Design review of a minibinder against a Streptomycetaceae tail assembly chaperone

The target is a tail assembly chaperone from Streptomycetaceae, and the sequence used here may be a single domain of it. The site is mostly helical, with some adjoining loops, and it mixes aromatic and aliphatic side chains with charged residues and several glycines.

Target sequence: MATRTFALNTEPHVADIGGTKLEFQPEVFGDEFMDAYVELREAQKAKGVDMDNLVDADPADVRRTVRALRLFLARQMLEDSAELILRLNVVKDGKTLETFRDLDDAEEYAAQHQGARVVDAFRLPTRVIVELLEWVVELFGGGSRPTTSSVASSTPSRQAGKRGTGVSPSRASTPTRGR

The starting design is a 94-residue minibinder that meets the site with its third and fourth helices.

Starting sequence: GLEELLREAEELARELVRRAPELSDEQIERRVQDLFSKDPSLDAQEEKEIAMRFWDEAEREARRRGDMGAYRRVFRNLYRYLIRGVIYGPPPSQ

Here is the predicted structure of the unmutated complex.
């Protein structure tokens, strides 16, 4: 029986935001990305929130859209970073009563405690969220330039991110039930 | 309809994998954009079905040809198109 070894990129990509490091998965998997994509697109479509012009948007719709962006980013991250960016605190009188990962759970808990509100534990301006999304494009979509004319360039070939996609078998098991 | 777009996605995936050595990333991205722009009424689930069919077929074609580099390149161009749609919303019809 023959054995064959496949190499995957194992180094996370790191965003440093104000001294806090968020680690992103070395490899992207299409089915996980598409599930996150569908969720975000459905949130955007429901209210048509324009991220460049939030003045006309209902504040509740903006909050859900920004949360959906955090969820999308988190699905590209390693678990510790995902937990950090998704952590919600229910706070009252300046004190954290409880923490949650799920917005609906956090809101249900806050509703049971007069004067409590839900806040993100890791605060990020919307501008930084957009910058992170642009960086994700560079990480997973931006390796699209031909990396070298290996003959003429003589640049060191650092292709770790490109080399790490040897086999992705999980997509082959997705059932395609049409409608 | 959707069935026609799914077939077109498979045909395009095979073509792009086969022609990857002679195409620029800009050319590949344009072809991907054209596929998803054919029906502006697509919802997100339909986009997912088309994307998964496209990637599955690109992978199959790349394995048949022994060129998984072509698969990764074709994968990344669709990925870039979709994530930029997340950031900027649907592209305007041009």
């Amino acid at each position: 029986m023959a054995t064959r070894t496949f190499a995957l990129n194992t180094e996370p990509h790191v965003a440093d935001i104000g001294g806090t490091k968020l680690e992103f998965q070395p490899e992207v998997f299409g089915d996980e990305f598409m599930d996150a994509y569908v969720e975000l697109r459905e949130a955007q479509k429901a209210k048509g929130v324009d991220m460049d012009n939030l003045v006309d948007a209902d504040p509740a719709d903006v909050r859900r859209t920004v949360r959906a962006l955090r969820l999308f980013l988190a699905r590209q991250m390693l678990e510790d970073s995902a937990e950090l960016i998704l952590r919600l605190n229910v706070v009252k009188d300046g004190k954290t009563l409880e923490t949650f990962r799920d917005l609906d759970d956090a809101e249900e808990y806050a509703a049971q405690h007069q004067g409590a509100r839900v806040v993100d534990a890791f605060r990020l301006p919307t501008r930084v969220i957009v910058e992170l999304l642009e960086w994700v494009v560079e990480l997973f979509g931006g390796g699209s330039r031909p990396t070298t004319s290996s003959v003429a360039s003589s640049t060191p070939s650092r292709q770790a991110g490109k080399r790490g996609t040897g086999v992705s078998p999980s997509r082959a098991s997705t059932p395609t039930r049409g409608r | 309809g959707l069935e026609e777009l799914l077939r077109e996605a498979e045909e395009l995936a095979r073509e792009l994998v086969r022609r990857a050595p002679e195409l620029s990333d800009e050319q590949i991205e344009r072809r991907v954009q054209d596929l998803f722009s054919k029906d502006p009424s697509l919802d997100a689930q339909e986009e997912k079905e088309i994307a998964m069919r496209f990637w599955d077929e690109a992978e199959r074609e790349a394995r048949r040809r022994g060129d998984m580099g072509a698969y990764r390149r074709v994968f990344r161009n669709l990925y870039r198109y979709l994530i930029r749609g997340v950031i900027y919303g649907p592209p305007p019809s041009q």

All structures and outcomes here are computed predictions, unconfirmed by experiment. Each trial makes one substitution in the baseline, the best design up to that point, and is judged against it.

1. When M52R is modeled, the complex with the target is destabilized. In the baseline, Met52 on binder helix 3 lies against target Asp31 and Met34. Arginine might seem a natural partner for the aspartate, but the variant has no reliable predicted placement on the target. One possible reason is that a charged group makes a poor neighbor for the nonpolar Met34. Met52 stays.

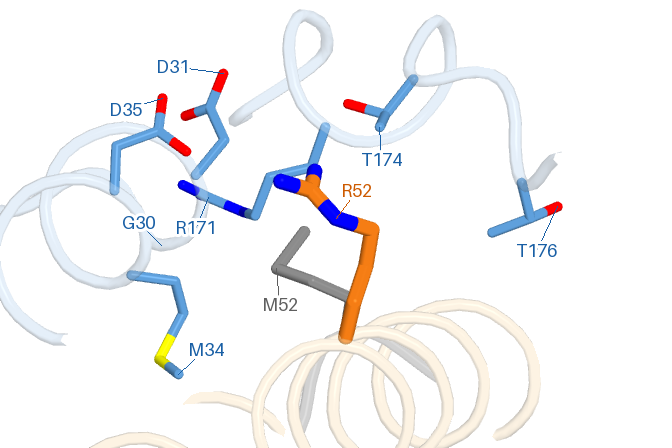
M52R laid onto the baseline pose, with the old side chain gray, the new one orange and target residues blue, including Gly30, Asp31, Met34 and Asp35. Here and below, any dashes link polar atoms that lie close in one sampled model; the text counts only contacts that most of the models share.

2. R80Q on the binder leaves predicted binding about level with the baseline. Arg80, on helix 4, touches target Val137 and hydrogen bonds to the backbone of target Gly141, whereas glutamine makes no lasting contact. The pose shifts, and binder Arg72 loses target Thr165. These contacts appear to count for little, and the baseline is kept.

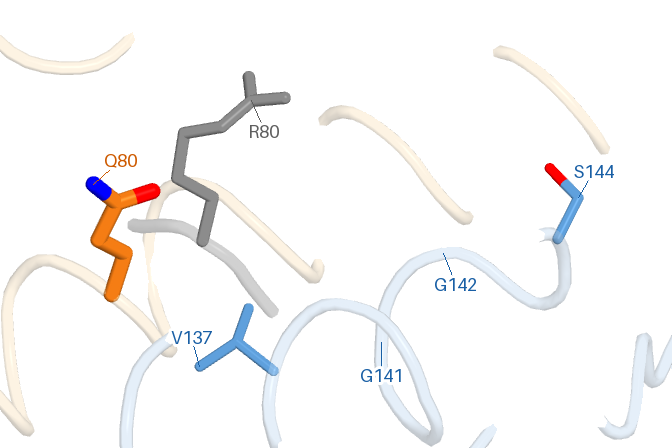
R80Q with target Val137, Gly141, Gly142 and Ser144.

3. Introduced into this binder, D25S has essentially no effect on predicted binding. Neither aspartate nor serine at this helix 2 position holds a contact with the target. The binder moves, giving up the contact of its Arg72 with target Thr165 and the hydrogen bond from its Arg80 to target Gly141, which again suggests that both are dispensable. Asp25 remains.

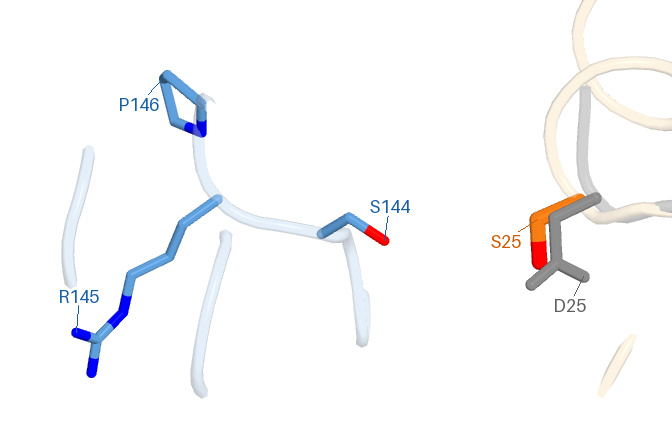
D25S with target Ser144, Arg145 and Pro146.

4. The binder is changed by L82W, and what follows is weaker predicted binding. Leu82, on helix 4, fits against a hydrophobic patch formed by target Phe33, Met34 and Tyr37. With tryptophan, no dependable bound arrangement emerges. The indole is probably too bulky for the space that leucine fills, and the substitution is dropped.

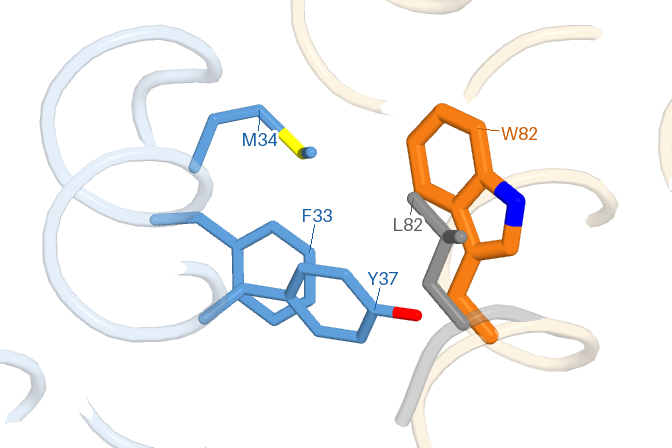
L82W laid onto the baseline pose, beside target Phe33, Met34 and Tyr37.

5. When L82P is modeled, the complex is less stable than the baseline. The same leucine contacts with target Phe33, Met34 and Tyr37 are at stake, and the variant's position is again uncertain. Proline has less reach and lacks the amide hydrogen that a helix uses, so it may both uncover the patch and distort binder helix 4. Leu82 is retained.

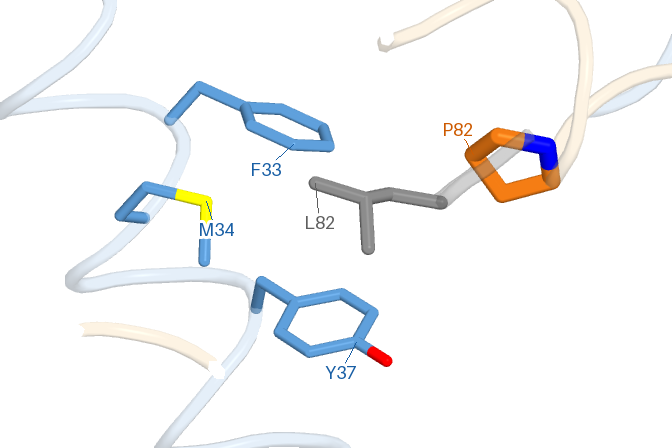
L82P laid onto the baseline pose, beside target Phe33, Met34 and Tyr37.

6. With V32F on the binder, computed binding is roughly flat against the baseline. Neither valine nor the larger phenylalanine engages the target consistently from this spot on helix 2. As in trial 3, the pose shifts, binder Arg72 leaves target Thr165, and binder Arg80 loses its hydrogen bond to target Gly141. Val32 stays.

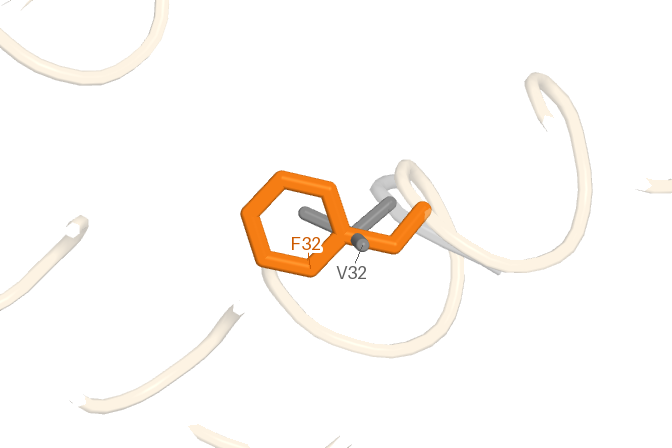
V32F with the earlier binder laid onto the new pose and no target residue near enough to draw.

7. When introduced into this binder, E47W impairs predicted binding. Glu47, on helix 3, forms a salt bridge with target Arg41 and both hydrogen bonds to and rests against target Tyr37. The tryptophan variant cannot be placed with confidence. Loss of the charge pair is a likely cause, though the added bulk may contribute. The baseline keeps Glu47.

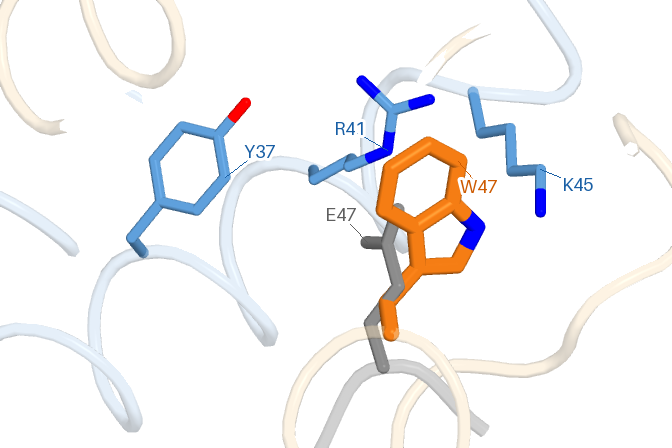
E47W with target Tyr37, Arg41 and Lys45.

8. The binder is changed by W55F, with little net effect on predicted binding. Trp55, on helix 3, covers target Gly30, Phe33 and Met34, while phenylalanine reaches only Met34. In the shifted pose, binder Val86 gains target Arg41, and binder Glu47 stops packing against target Tyr37. The full indole seems unnecessary, but phenylalanine offers no advantage and is not adopted.

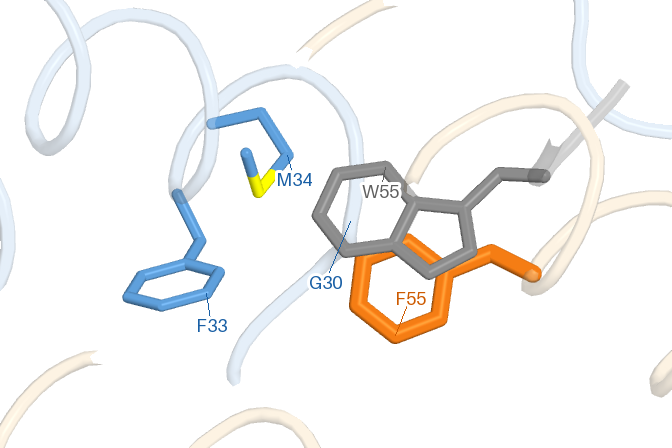
W55F with target Gly30, Phe33 and Met34.

9. Modeling K48L destabilizes the complex. Lys48, on binder helix 3, lays its aliphatic stem along target Met34 and Val38 and pairs its amine with target Asp35. The leucine variant yields no trustworthy pose. Leucine can supply nonpolar surface but cannot form a salt bridge, which suggests that the charge or reach of lysine matters. Lys48 is kept.

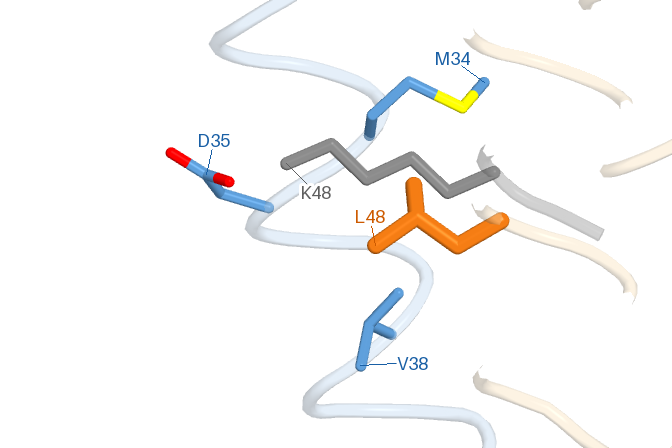
K48L with target Met34, Asp35 and Val38.

10. F75R on the binder raises predicted binding far above the baseline. Phe75, on helix 4, rests on target Gly30, while arginine instead hydrogen bonds to the backbone of target Gly141. The pose shifts, adding a main-chain hydrogen bond between binder Arg76 and that glycine and bringing binder Ile87 against target Val130. Binder Trp55 loses target Phe33, binder Arg72 loses target Thr165, and binder Arg80 no longer bonds to Gly141. A long hydrogen bond donor plausibly suits the accessible backbone near the end of a target helix, although the wider rearrangement may also contribute. F75R enters the baseline.

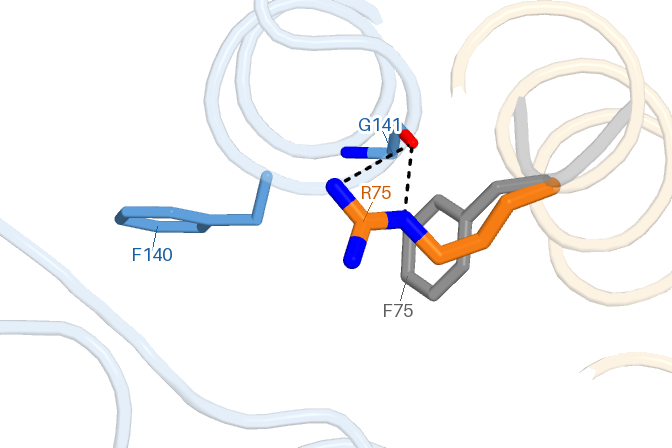
F75R with the earlier binder laid onto the new pose, beside target Phe140 and Gly141.

11. Introduced into the new baseline, E26T has no appreciable effect on predicted binding. This is another helix 2 position, and neither glutamate nor threonine has a persistent partner on the target, so the lost negative charge appears unimportant. The substitution is not carried forward.

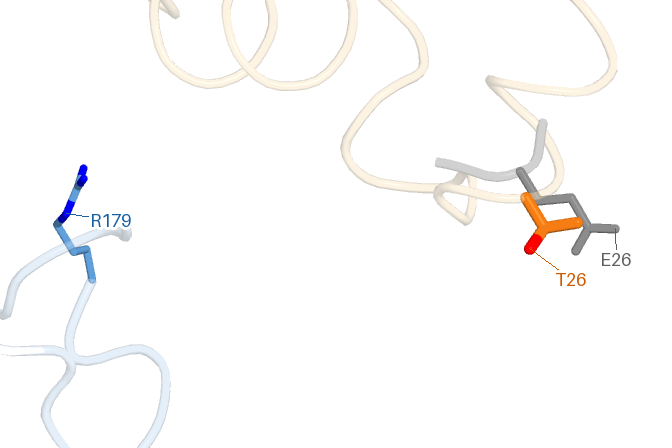
E26T with target Arg179.

12. The binder is changed by V86Q, and the result is enhanced predicted binding. Val86, on helix 4, contacts target Tyr37 and Leu40 and hydrogen bonds through its backbone to target Gln44. Glutamine preserves all of this and also lies against target Arg41. As the pose adjusts, the backbone of binder Leu42 bonds to Arg41, binder Arg76 meets target Glu138, and binder Arg84 forms a salt bridge with target Glu134. A longer side chain with a polar tip may better match this partly polar surface. V86Q joins F75R in the baseline.

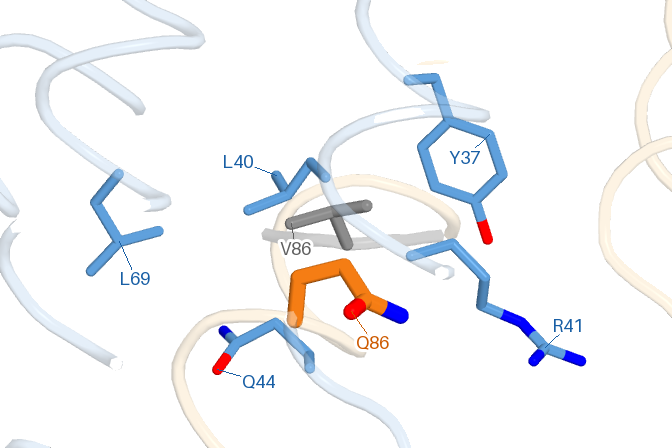
V86Q with target Tyr37, Leu40, Arg41, Gln44 and Leu69.

13. When E47Y is modeled, the complex is severely destabilized. In the baseline, binder Glu47 still hydrogen bonds to target Tyr37 and pairs with target Arg41, but with tyrosine the binding mode is unresolved. Tyrosine can hydrogen bond, yet like tryptophan it is bulky and uncharged, so both results point to a preference for the carboxylate. Glu47 stays.

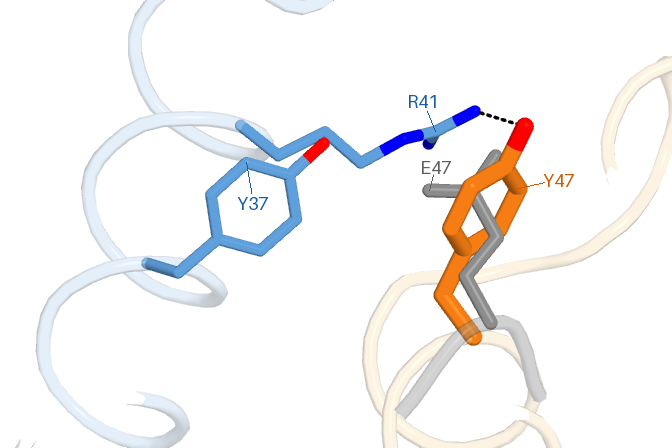
E47Y with target Tyr37 and Arg41.

14. I87L on the binder holds predicted binding near that of the baseline. Ile87, on helix 4, sits among target Met51, Val130 and Leu133. Leucine keeps these neighbors, adds target Leu69 and makes a main-chain hydrogen bond with Met51, while binder Arg75 settles against target Gly141. The contacts do not explain why no gain follows. Ile87 is retained.

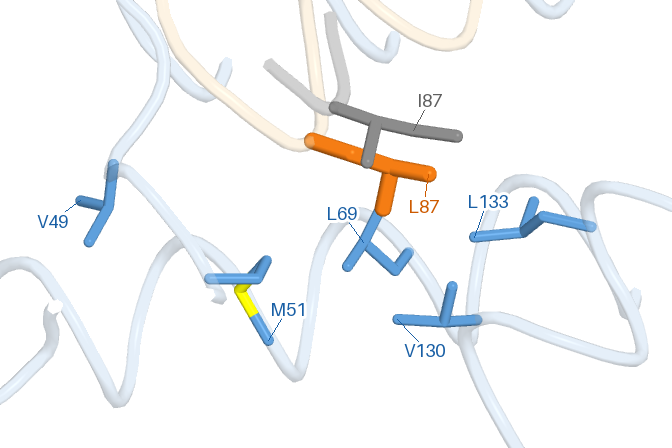
I87L with target Val49, Met51, Leu69, Val130 and Leu133.

15. When introduced into this binder, W55M improves predicted binding. Methionine touches target Gly30 and Met34, just as tryptophan does in the baseline. The differences lie elsewhere: binder Met52 gains contact with those same residues, binder Arg75 presses against target Gly141, and binder Arg76 loses its main-chain bond to that glycine. Since phenylalanine is neutral in trial 8, flexibility may matter more than smaller size, perhaps by letting helix 3 sit closer, though the two trials use different baselines. W55M is carried forward.

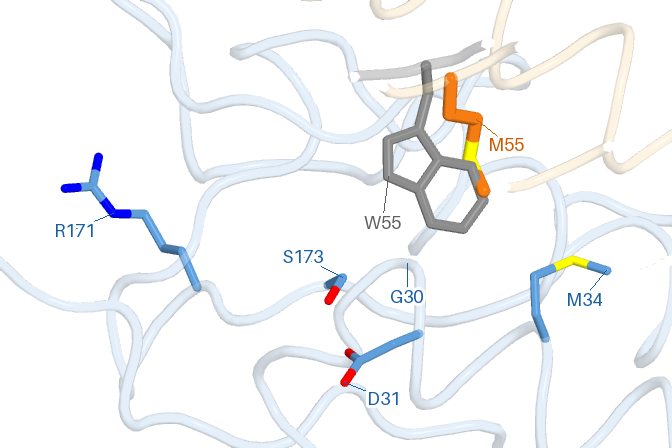
W55M with target Gly30, Asp31, Met34, Arg171 and Ser173.

The best design in the series carries F75R, V86Q and W55M. It ranks far above the start in predicted binding, and its interface is modeled with confidence.

Final sequence: GLEELLREAEELARELVRRAPELSDEQIERRVQDLFSKDPSLDAQEEKEIAMRFMDEAEREARRRGDMGAYRRVRRNLYRYLIRGQIYGPPPSQ

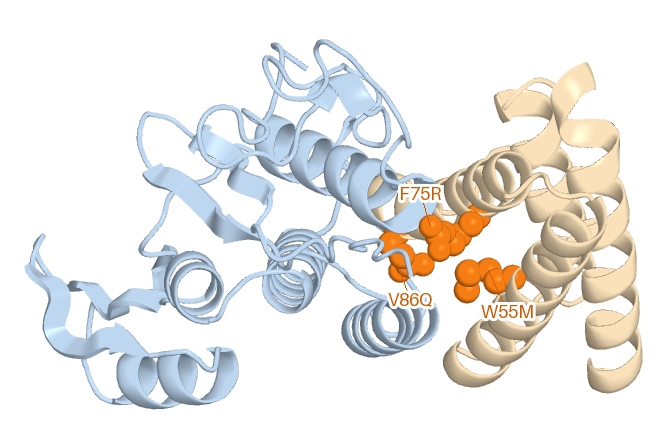
The whole final complex, with the target pale blue, the binder pale orange and the side chains that differ from the start as orange spheres.

On binder helix 3, the predictions favor complementary charges alongside flexible nonpolar side chains. Glu47 pairs with target Arg41 and bonds to target Tyr37, Lys48 pairs with target Asp35, and methionines at 52 and 55 cover target Gly30 and Met34.

On helix 4, they favor arginine at 75 to reach the backbone of target Gly141, leucine at 82 against target Met34 and Tyr37, and glutamine at 86 beside target Arg41 and Gln44. Either isoleucine or leucine serves at 87. Binder Tyr79 and Ile83 both contact target Phe33 and Val137, but no trial tests them. The substitutions at 80 and on helix 2 make little difference. The predictions argue against large aromatics at 47, leucine in place of the charge at 48, arginine at 52, and tryptophan or proline at 82.